# Nanobody mutations against an aspartate/glutamate racemase family protein

The target is an aspartate/glutamate racemase family protein from Bacteroidota, possibly a single domain of it.

Target sequence: MKKIGLVGGMSWVSTMDYYKFINEGINEKLGGLHFGECIIYSLNFSDIQEKGWVNSYELLLHACESLKRSGADALVLPIFL

Starting nanobody, numbered sequentially along the chain: EVQLVESGGGLVQPGGSLRLSCAASGVTGNPLITGWFRQAPGKGREFVATHFDYRGEGRTNYADSVKGRFTISRDNAGNSVYLQMNSLRAEDTAVYYCLFLIQDPDYPFLFYLYWGQGTQVTVSS

Co-folded model of the target and the binder:
Amino acid sequence: MKKIGLVGGMSWVSTMDYYKFINEGINEKLGGLHFGECIIYSLNFSDIQEKGWVNSYELLLHACESLKRSGADALVLPIFL
Amino acid sequence: EVQLVESGGGLVQPGGSLRLSCAASGVTGNPLITGWFRQAPGKGREFVATHFDYRGEGRTNYADSVKGRFTISRDNAGNSVYLQMNSLRAEDTAVYYCLFLIQDPDYPFLFYLYWGQGTQVTVSS
Repeated sequence: MKKIGLVGGMSWVSTMDYYKFINEGINEKLGGLHFGECIIYSLNFSDIQEKGWVNSYELLLHACESLKRSGADALVLPIFL
Repeated sequence: EVQLVESGGGLVQPGGSLRLSCAASGVTGNPLITGWFRQAPGKGREFVATHFDYRGEGRTNYADSVKGRFTISRDNAGNSVYLQMNSLRAEDTAVYYCLFLIQDPDYPFLFYLYWGQGTQVTVSS
């Protein structure tokens, strides 16, 4: 199972839902007590709101770099859900 | 497997120019975001430039320190990215790293980040 990096904080409430959906999806597919090994980089919503999502790619890339350095094999970017 | 190879670094005098290239191989997804970071001796990695191709709309962004002097571009296939560096200064001396953030071909919310090995740029009089 690959370690998942989730870029969240847009909002933190929505991030809770994405985390839940990821684990439910993994468990549905694998059964038992299988869930996702996951790291969440939760962005500060104020920083995103000021720049707009399209103009926040510097913040996005920083979050992705941090997750990759922490061993996240695949990155979930919720704006593309 | 995705591999990134940078080239074009070297020694140049202040005011000179260099063109960096980064060729990606093994790409099976959409390289949605590409860009360049740099790392000077004793410092952390610093953002330089990005090219973002979201829904067919290409956008570039530059660090304030390089605006007007550096230009990022991509080839038509999107598997190579370039950094044209003009009016180089001593403070531009660093190892330059390209990056690709590649969208999974089947899952549009899923991405993979790749870094090149780096190419040295030295600006010295």

All structures and changes in binding described here are computed predictions, not measurements.

## Variant 1: Y54L, F109Q, Y112N

Problem: In the starting binder, the first baseline, CDR2 residue Y54 grazes target F80. In CDR3, F109 contacts target L81 and shares a backbone hydrogen bond with L77, while Y112 rests on target A74. What does replacing all three rings do?

Solution: The change is predicted to be severely damaging, and no reliable binding pose emerges. Lost nonpolar surface may be responsible, but no single mutation can be blamed.

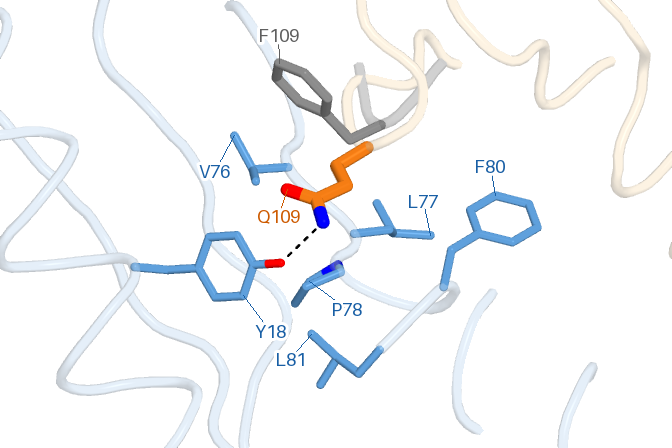
F109Q near target L77 and L81, with the old side chain gray, the new one orange and target residues blue. These views use one predicted model apiece and draw its polar contacts as dashes; the text follows the consensus of the predictions, so the two can differ.

## Variant 2: F109I

Problem: Binder F109 lies against target L81. How does a branched aliphatic side chain compare?

Solution: Isoleucine is computed to be favorable, and this variant becomes the baseline. I109 keeps L81 and adds target Y18 and V76, although the backbone bond to L77 drops out. Its shape may fit this hydrophobic patch better.

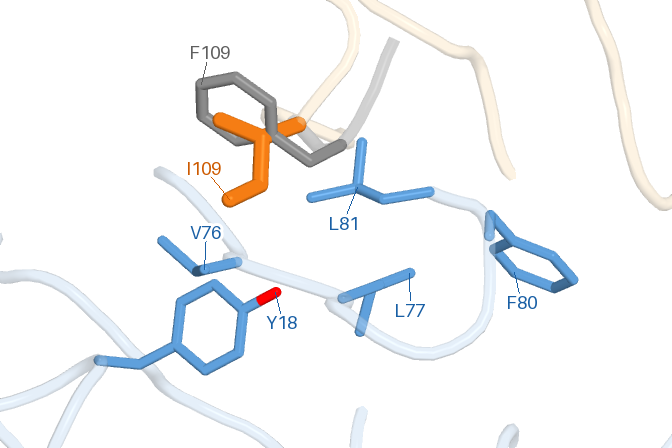
F109I beside target Y18, V76 and L81.

## Variant 3: I33V, G58T, I109F

Problem: In CDR1, binder I33 touches target Y57, L61 and F80. Binder G58 in CDR2 has no lasting contact, and I109 meets target Y18, V76 and L81. What follows from mutating all three?

Solution: The combination is computed to be strongly unfavorable, with no dependable pose. It undoes the previous gain at 109 and trims a nonpolar side chain at 33, but the cause remains unresolved.

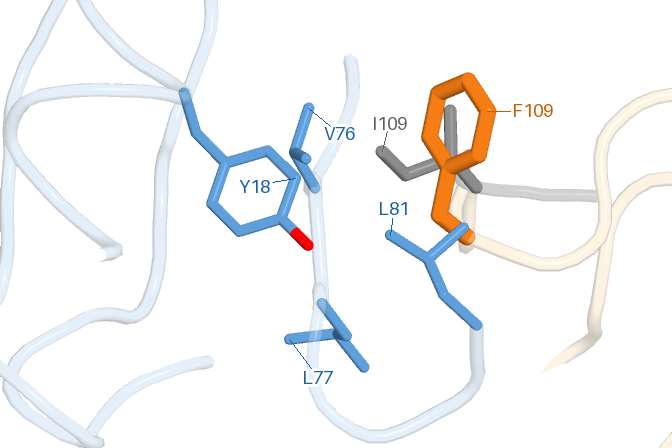
I109F with target Y18, V76, L77 and L81.

## Variant 4: L113K

Problem: Binder L113, in CDR3, sits against target helix residues C64 and E65, and its backbone hydrogen-bonds to K68. Does lysine suit this spot?

Solution: Lysine is predicted to be highly damaging, and the model cannot place the binder with confidence. Although target E65 offers an opposite charge, losing leucine's hydrophobic fit and approaching K68 probably cost more.

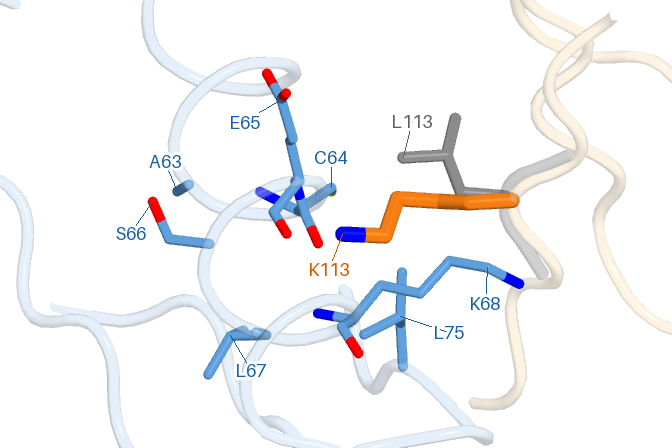
L113K, overlaid on the baseline pose, near target C64, E65 and K68.

## Variant 5: L113R

Problem: Arginine offers more hydrogen-bond donors than lysine. How does it fare in place of binder L113, against target C64, E65 and K68?

Solution: It too is computed to be very unfavorable, leaving the pose uncertain. Together, the two single mutations suggest that this site rejects long, positively charged side chains.

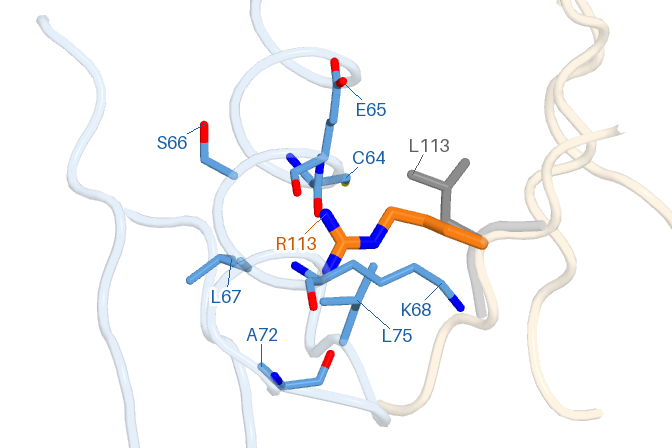
L113R, overlaid on the baseline pose, near target C64, E65 and K68.

## Variant 6: Y112R

Problem: Binder Y112 covers target D73 and A74. What happens with arginine beside that aspartate?

Solution: The prediction is severely damaging, with no credible pose. The tyrosine ring may supply packing that a flexible cation cannot, and nearby target K2 could offset any attraction to D73.

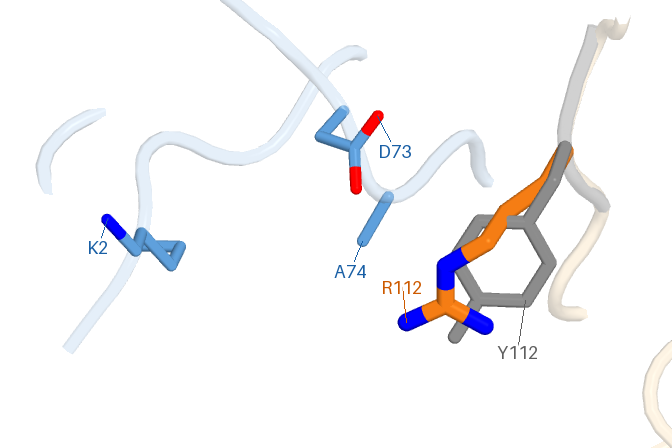
Y112R with target K2, D73 and A74.

## Variant 7: I33V, D53E, L110I

Problem: Binder I33 contacts target Y57, L61 and F80. Binder D53 in CDR2 has no stable partner, and L110 in CDR3 brushes target A74, L75 and V76. What do three conservative mutations do?

Solution: Together they are predicted to be strongly advantageous, giving a new baseline. V33 keeps Y57 and L61 but releases F80, E53 stays unengaged, and I110 only skims the target. Elsewhere, binder T50 gains a hydrogen bond to target Y57, and binder F52 trades target F80 for W53 and V54. The smaller valine may let CDR2 settle differently, though its contribution is not isolated.

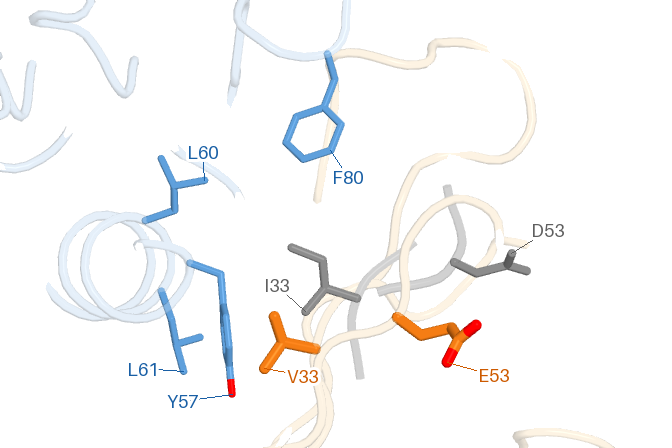
I33V and D53E, with target Y57, L60, L61 and F80.

## Variant 8: Y54F, I109F, L113F

Problem: Binder Y54 now touches target W53 and F80. I109 contacts target V76, L77, P78, F80 and L81, and L113 meets E65 and K68. What is the effect of three phenylalanines?

Solution: They are computed to be strongly unfavorable. Binder F113 adds target L61, but F54 loses W53, F109 touches fewer residues, and V33 loses target Y57. These losses plausibly outweigh the added contact.

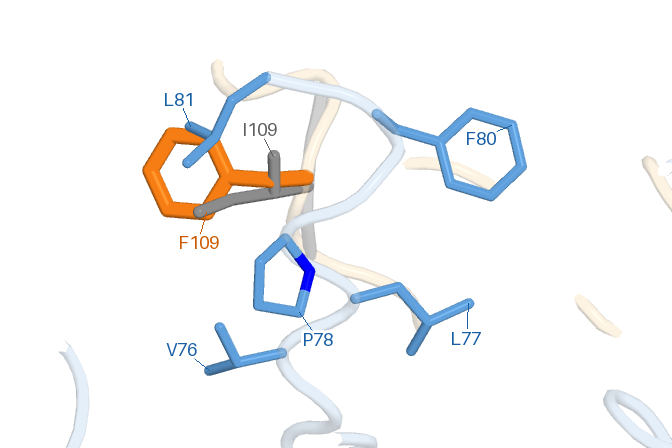
I109F among target V76, L77, P78, F80 and L81.

## Variant 9: F111H

Problem: Binder F111, in CDR3, lies against target L77 and F80, with a backbone hydrogen bond to L75 in a target strand. Can histidine stand in?

Solution: This mutation alone is predicted to be severely damaging, and no trustworthy pose remains. A smaller, polar ring is probably a poor match for these hydrophobic neighbors.

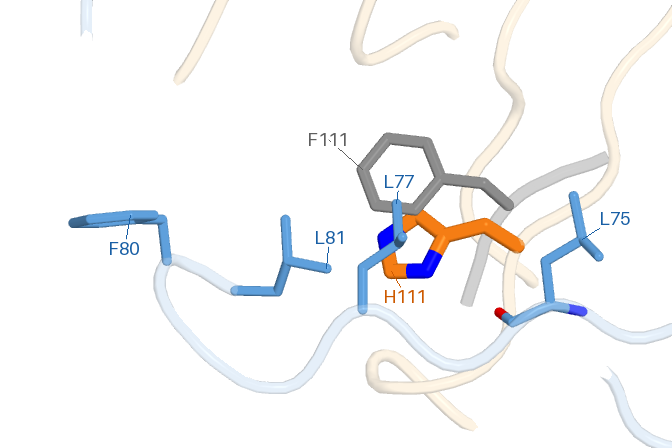
F111H near target L75, L77, F80 and L81.

## Variant 10: N30S, V33L, I109F

Problem: Binder N30 in CDR1 makes no persistent contact, V33 touches target Y57 and L61, and I109 spans the target from V76 to L81. How does this trio of mutations fare?

Solution: It is computed to be highly unfavorable. S30 remains unengaged, L33 keeps only L61, and F109 retains just L81 and the backbone bond to L77. Binder T50 loses its hydrogen bond to target Y57, and CDR2 contacts with target W53 and V54 are reduced. Leucine may disturb the fit around Y57, though it is not tested alone.

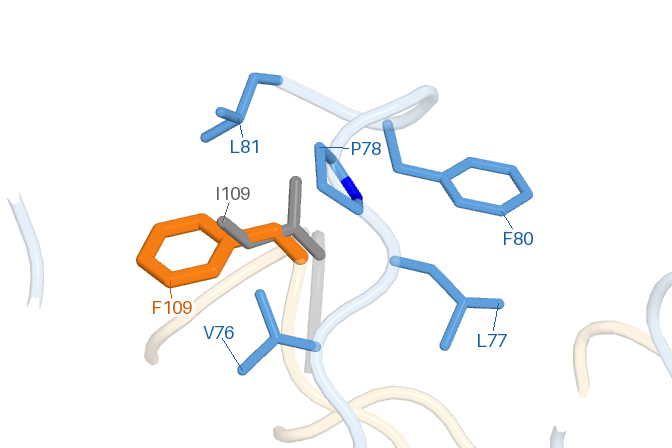
I109F with target V76, L77, P78, F80 and L81.

## Variant 11: V33W, R59F, L99W

Problem: Binder V33 touches target Y57 and L61, and L99 in CDR3 also meets L61. R59 in CDR2 contacts target V54 and Y57 and hydrogen-bonds to N55. What do aromatic replacements do?

Solution: They are predicted to be damaging. W33 adds target L60 and F80, W99 keeps L61, and binder R45 forms a salt bridge with target E65 while nearing positively charged R69. However, F59 retains only V54, and the bond from binder T50 to target Y57 disappears. The extra bulk apparently fails to repay the lost hydrogen bonds.

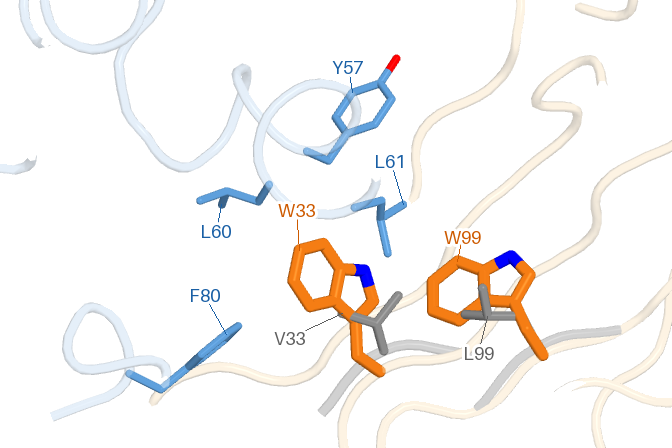
V33W and L99W near target Y57, L60, L61 and F80, with the old binder overlaid on the new pose.

## Variant 12: F111M, Y112W, L113W

Problem: Binder F111 contacts target L77 and F80, Y112 covers D73 and A74, and L113 meets E65 and K68. What if all three change but stay largely nonpolar?

Solution: The result is computed to be strongly unfavorable. W112 adds target K2, and W113 adds L61, C64 and L75, but M111 loses F80. Binder V33 also loses target L61, and F52 loses target W53 and V54. The tryptophans may gain local contact by displacing the other loops.

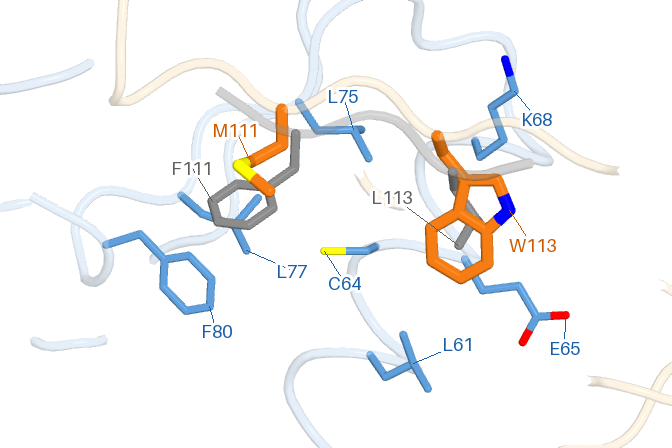
L113W and F111M with target L61, C64, K68, L77 and F80.

## Variant 13: E57I, I109F, I110L

Problem: Binder E57 in CDR2 has no regular partner, I109 spans the target from V76 to L81, and I110 skims A74 and L75. What comes of isoleucine at 57 with the starting residues restored at 109 and 110?

Solution: This set is predicted to be advantageous and becomes the baseline. I57 lightly touches target V54, L110 rests on A74, and F109 keeps L81 and its backbone bond to L77. Removing a negative charge near target V54 may help, but the contacts do not clearly explain the gain. Phenylalanine at 109 is evidently acceptable in some combinations.

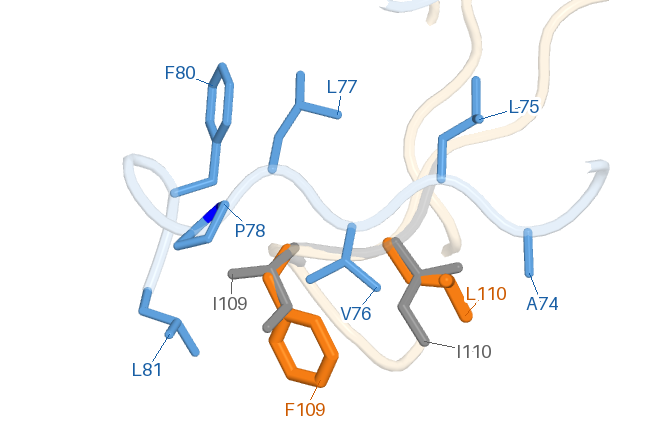
I109F and I110L beside target A74, V76, L77 and L81.

## Variant 14: F109R, F111G, L113V

Problem: The backbones of binder F109, F111 and L113 bond to target L77, L75 and K68 respectively, while their side chains meet L81, F80 and E65, among others. What does changing all three do?

Solution: It is computed to be very unfavorable, and the pose shifts. The backbone pairing slips, with G111 now bonding to target L77, V113 to L75, and R109 to I79 and Y18. Binder T50 also loses its bond to target Y57. Removing the ring at 111 may free the strand to slide, although the mutations cannot be separated.

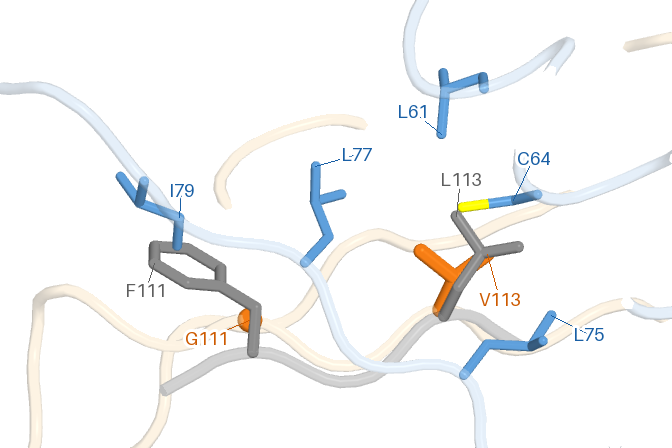
L113V and F111G near target C64, L75, L77 and I79, with the old binder overlaid on the new pose.

## Variant 15: V33L, Y54F, L113F

Problem: Binder V33 touches target Y57 and L61, Y54 touches W53 and F80, and L113 meets E65 and K68. How do these more hydrophobic replacements fare?

Solution: The prediction is strongly damaging, and the binder moves. L33 only grazes target L61, F54 leaves W53 for Y57, L60 and I79, and F113 forms a backbone bond with D73. Binder T50 switches its hydrogen bond from target Y57 to E65. The larger side chains at 33 and 113 may not fit the baseline arrangement.

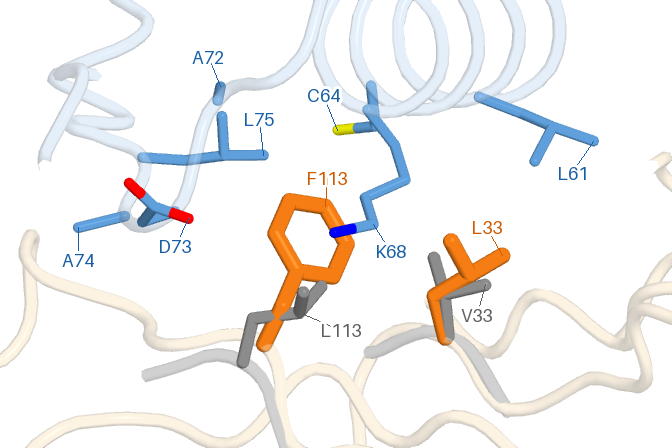
L113F and V33L near target L61, K68, D73 and L75, with the old binder overlaid on the new pose.

## Variant 16: G58T

Problem: Binder G58 has no consistent contact with the target. What does threonine alone do here?

Solution: It is predicted to be tolerated, with essentially no change, and the baseline stays. T58 is likewise out of contact, which probably explains the indifference.

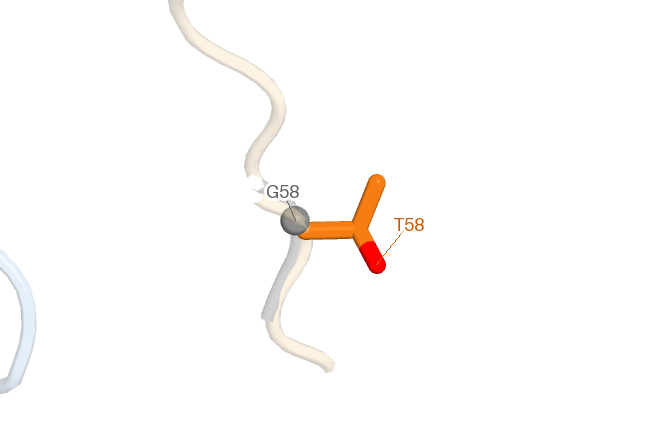
G58T, with no target residue close enough to draw.

## Variant 17: F109G

Problem: Binder F109 touches target L81 and bonds to L77 through its backbone. What happens without the side chain?

Solution: Glycine is computed to be about neutral, so the baseline is kept. The L81 contact goes but the backbone bond survives, suggesting that the ring contributes little in this setting.

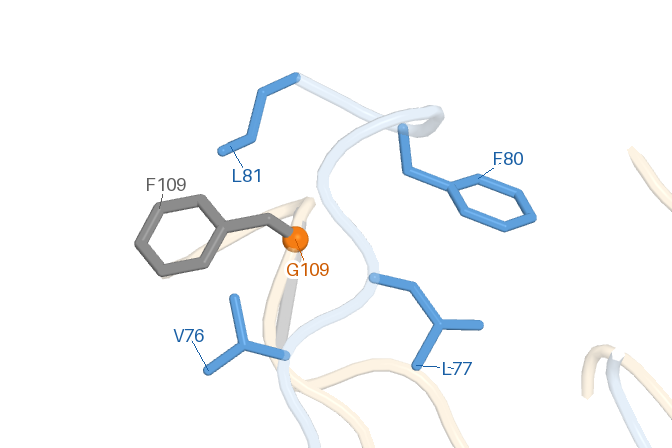
F109G with target V76, L77, F80 and L81.

## The final design

Variant 13 is the best overall, predicted to bind far better than the start, with a confidently modelled interface. Its net mutations are I33V, D53E and E57I.

Final sequence: EVQLVESGGGLVQPGGSLRLSCAASGVTGNPLVTGWFRQAPGKGREFVATHFEYRGIGRTNYADSVKGRFTISRDNAGNSVYLQMNSLRAEDTAVYYCLFLIQDPDYPFLFYLYWGQGTQVTVSS

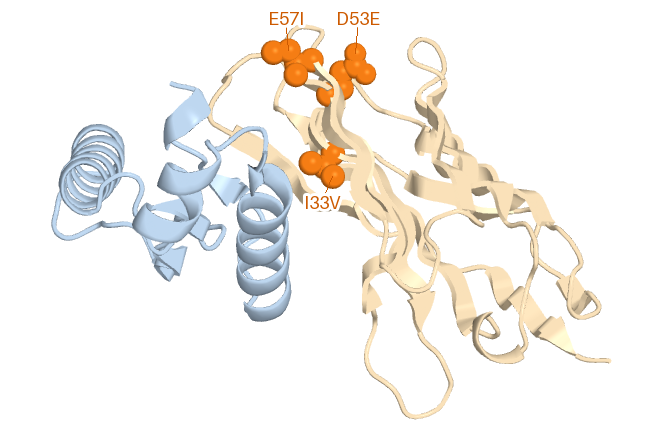
The final complex, with the target pale blue, the binder pale orange and side chains that differ from the start as orange spheres.

## What this target wants from a binder

The predictions favor a CDR3 whose backbone bonds to target L77, L75 and K68 through binder positions 109, 111 and 113. Single mutations support a hydrophobic ring at 111 against target L77 and F80, tyrosine at 112 over D73 and A74, and leucine at 113 against the helix. Position 109 depends on context: isoleucine helps in the starting design, while phenylalanine and glycine are about equal in the final one.

Around target Y57 and L61, the favored design has a compact valine at binder 33, with L99 and L101 also covering L61. Binder T50 and R59 hydrogen-bond to target Y57 and N55, and aromatic F52 and Y54 meet target W53. Support for these choices is less direct, coming from combined mutations and modelled contacts.

The predictions disfavor histidine at binder 111, arginine at 112, and lysine or arginine at 113. Every variant that enlarges V33 or L113 also fares worse, often despite new contacts, so added bulk that disturbs the existing fit is best avoided.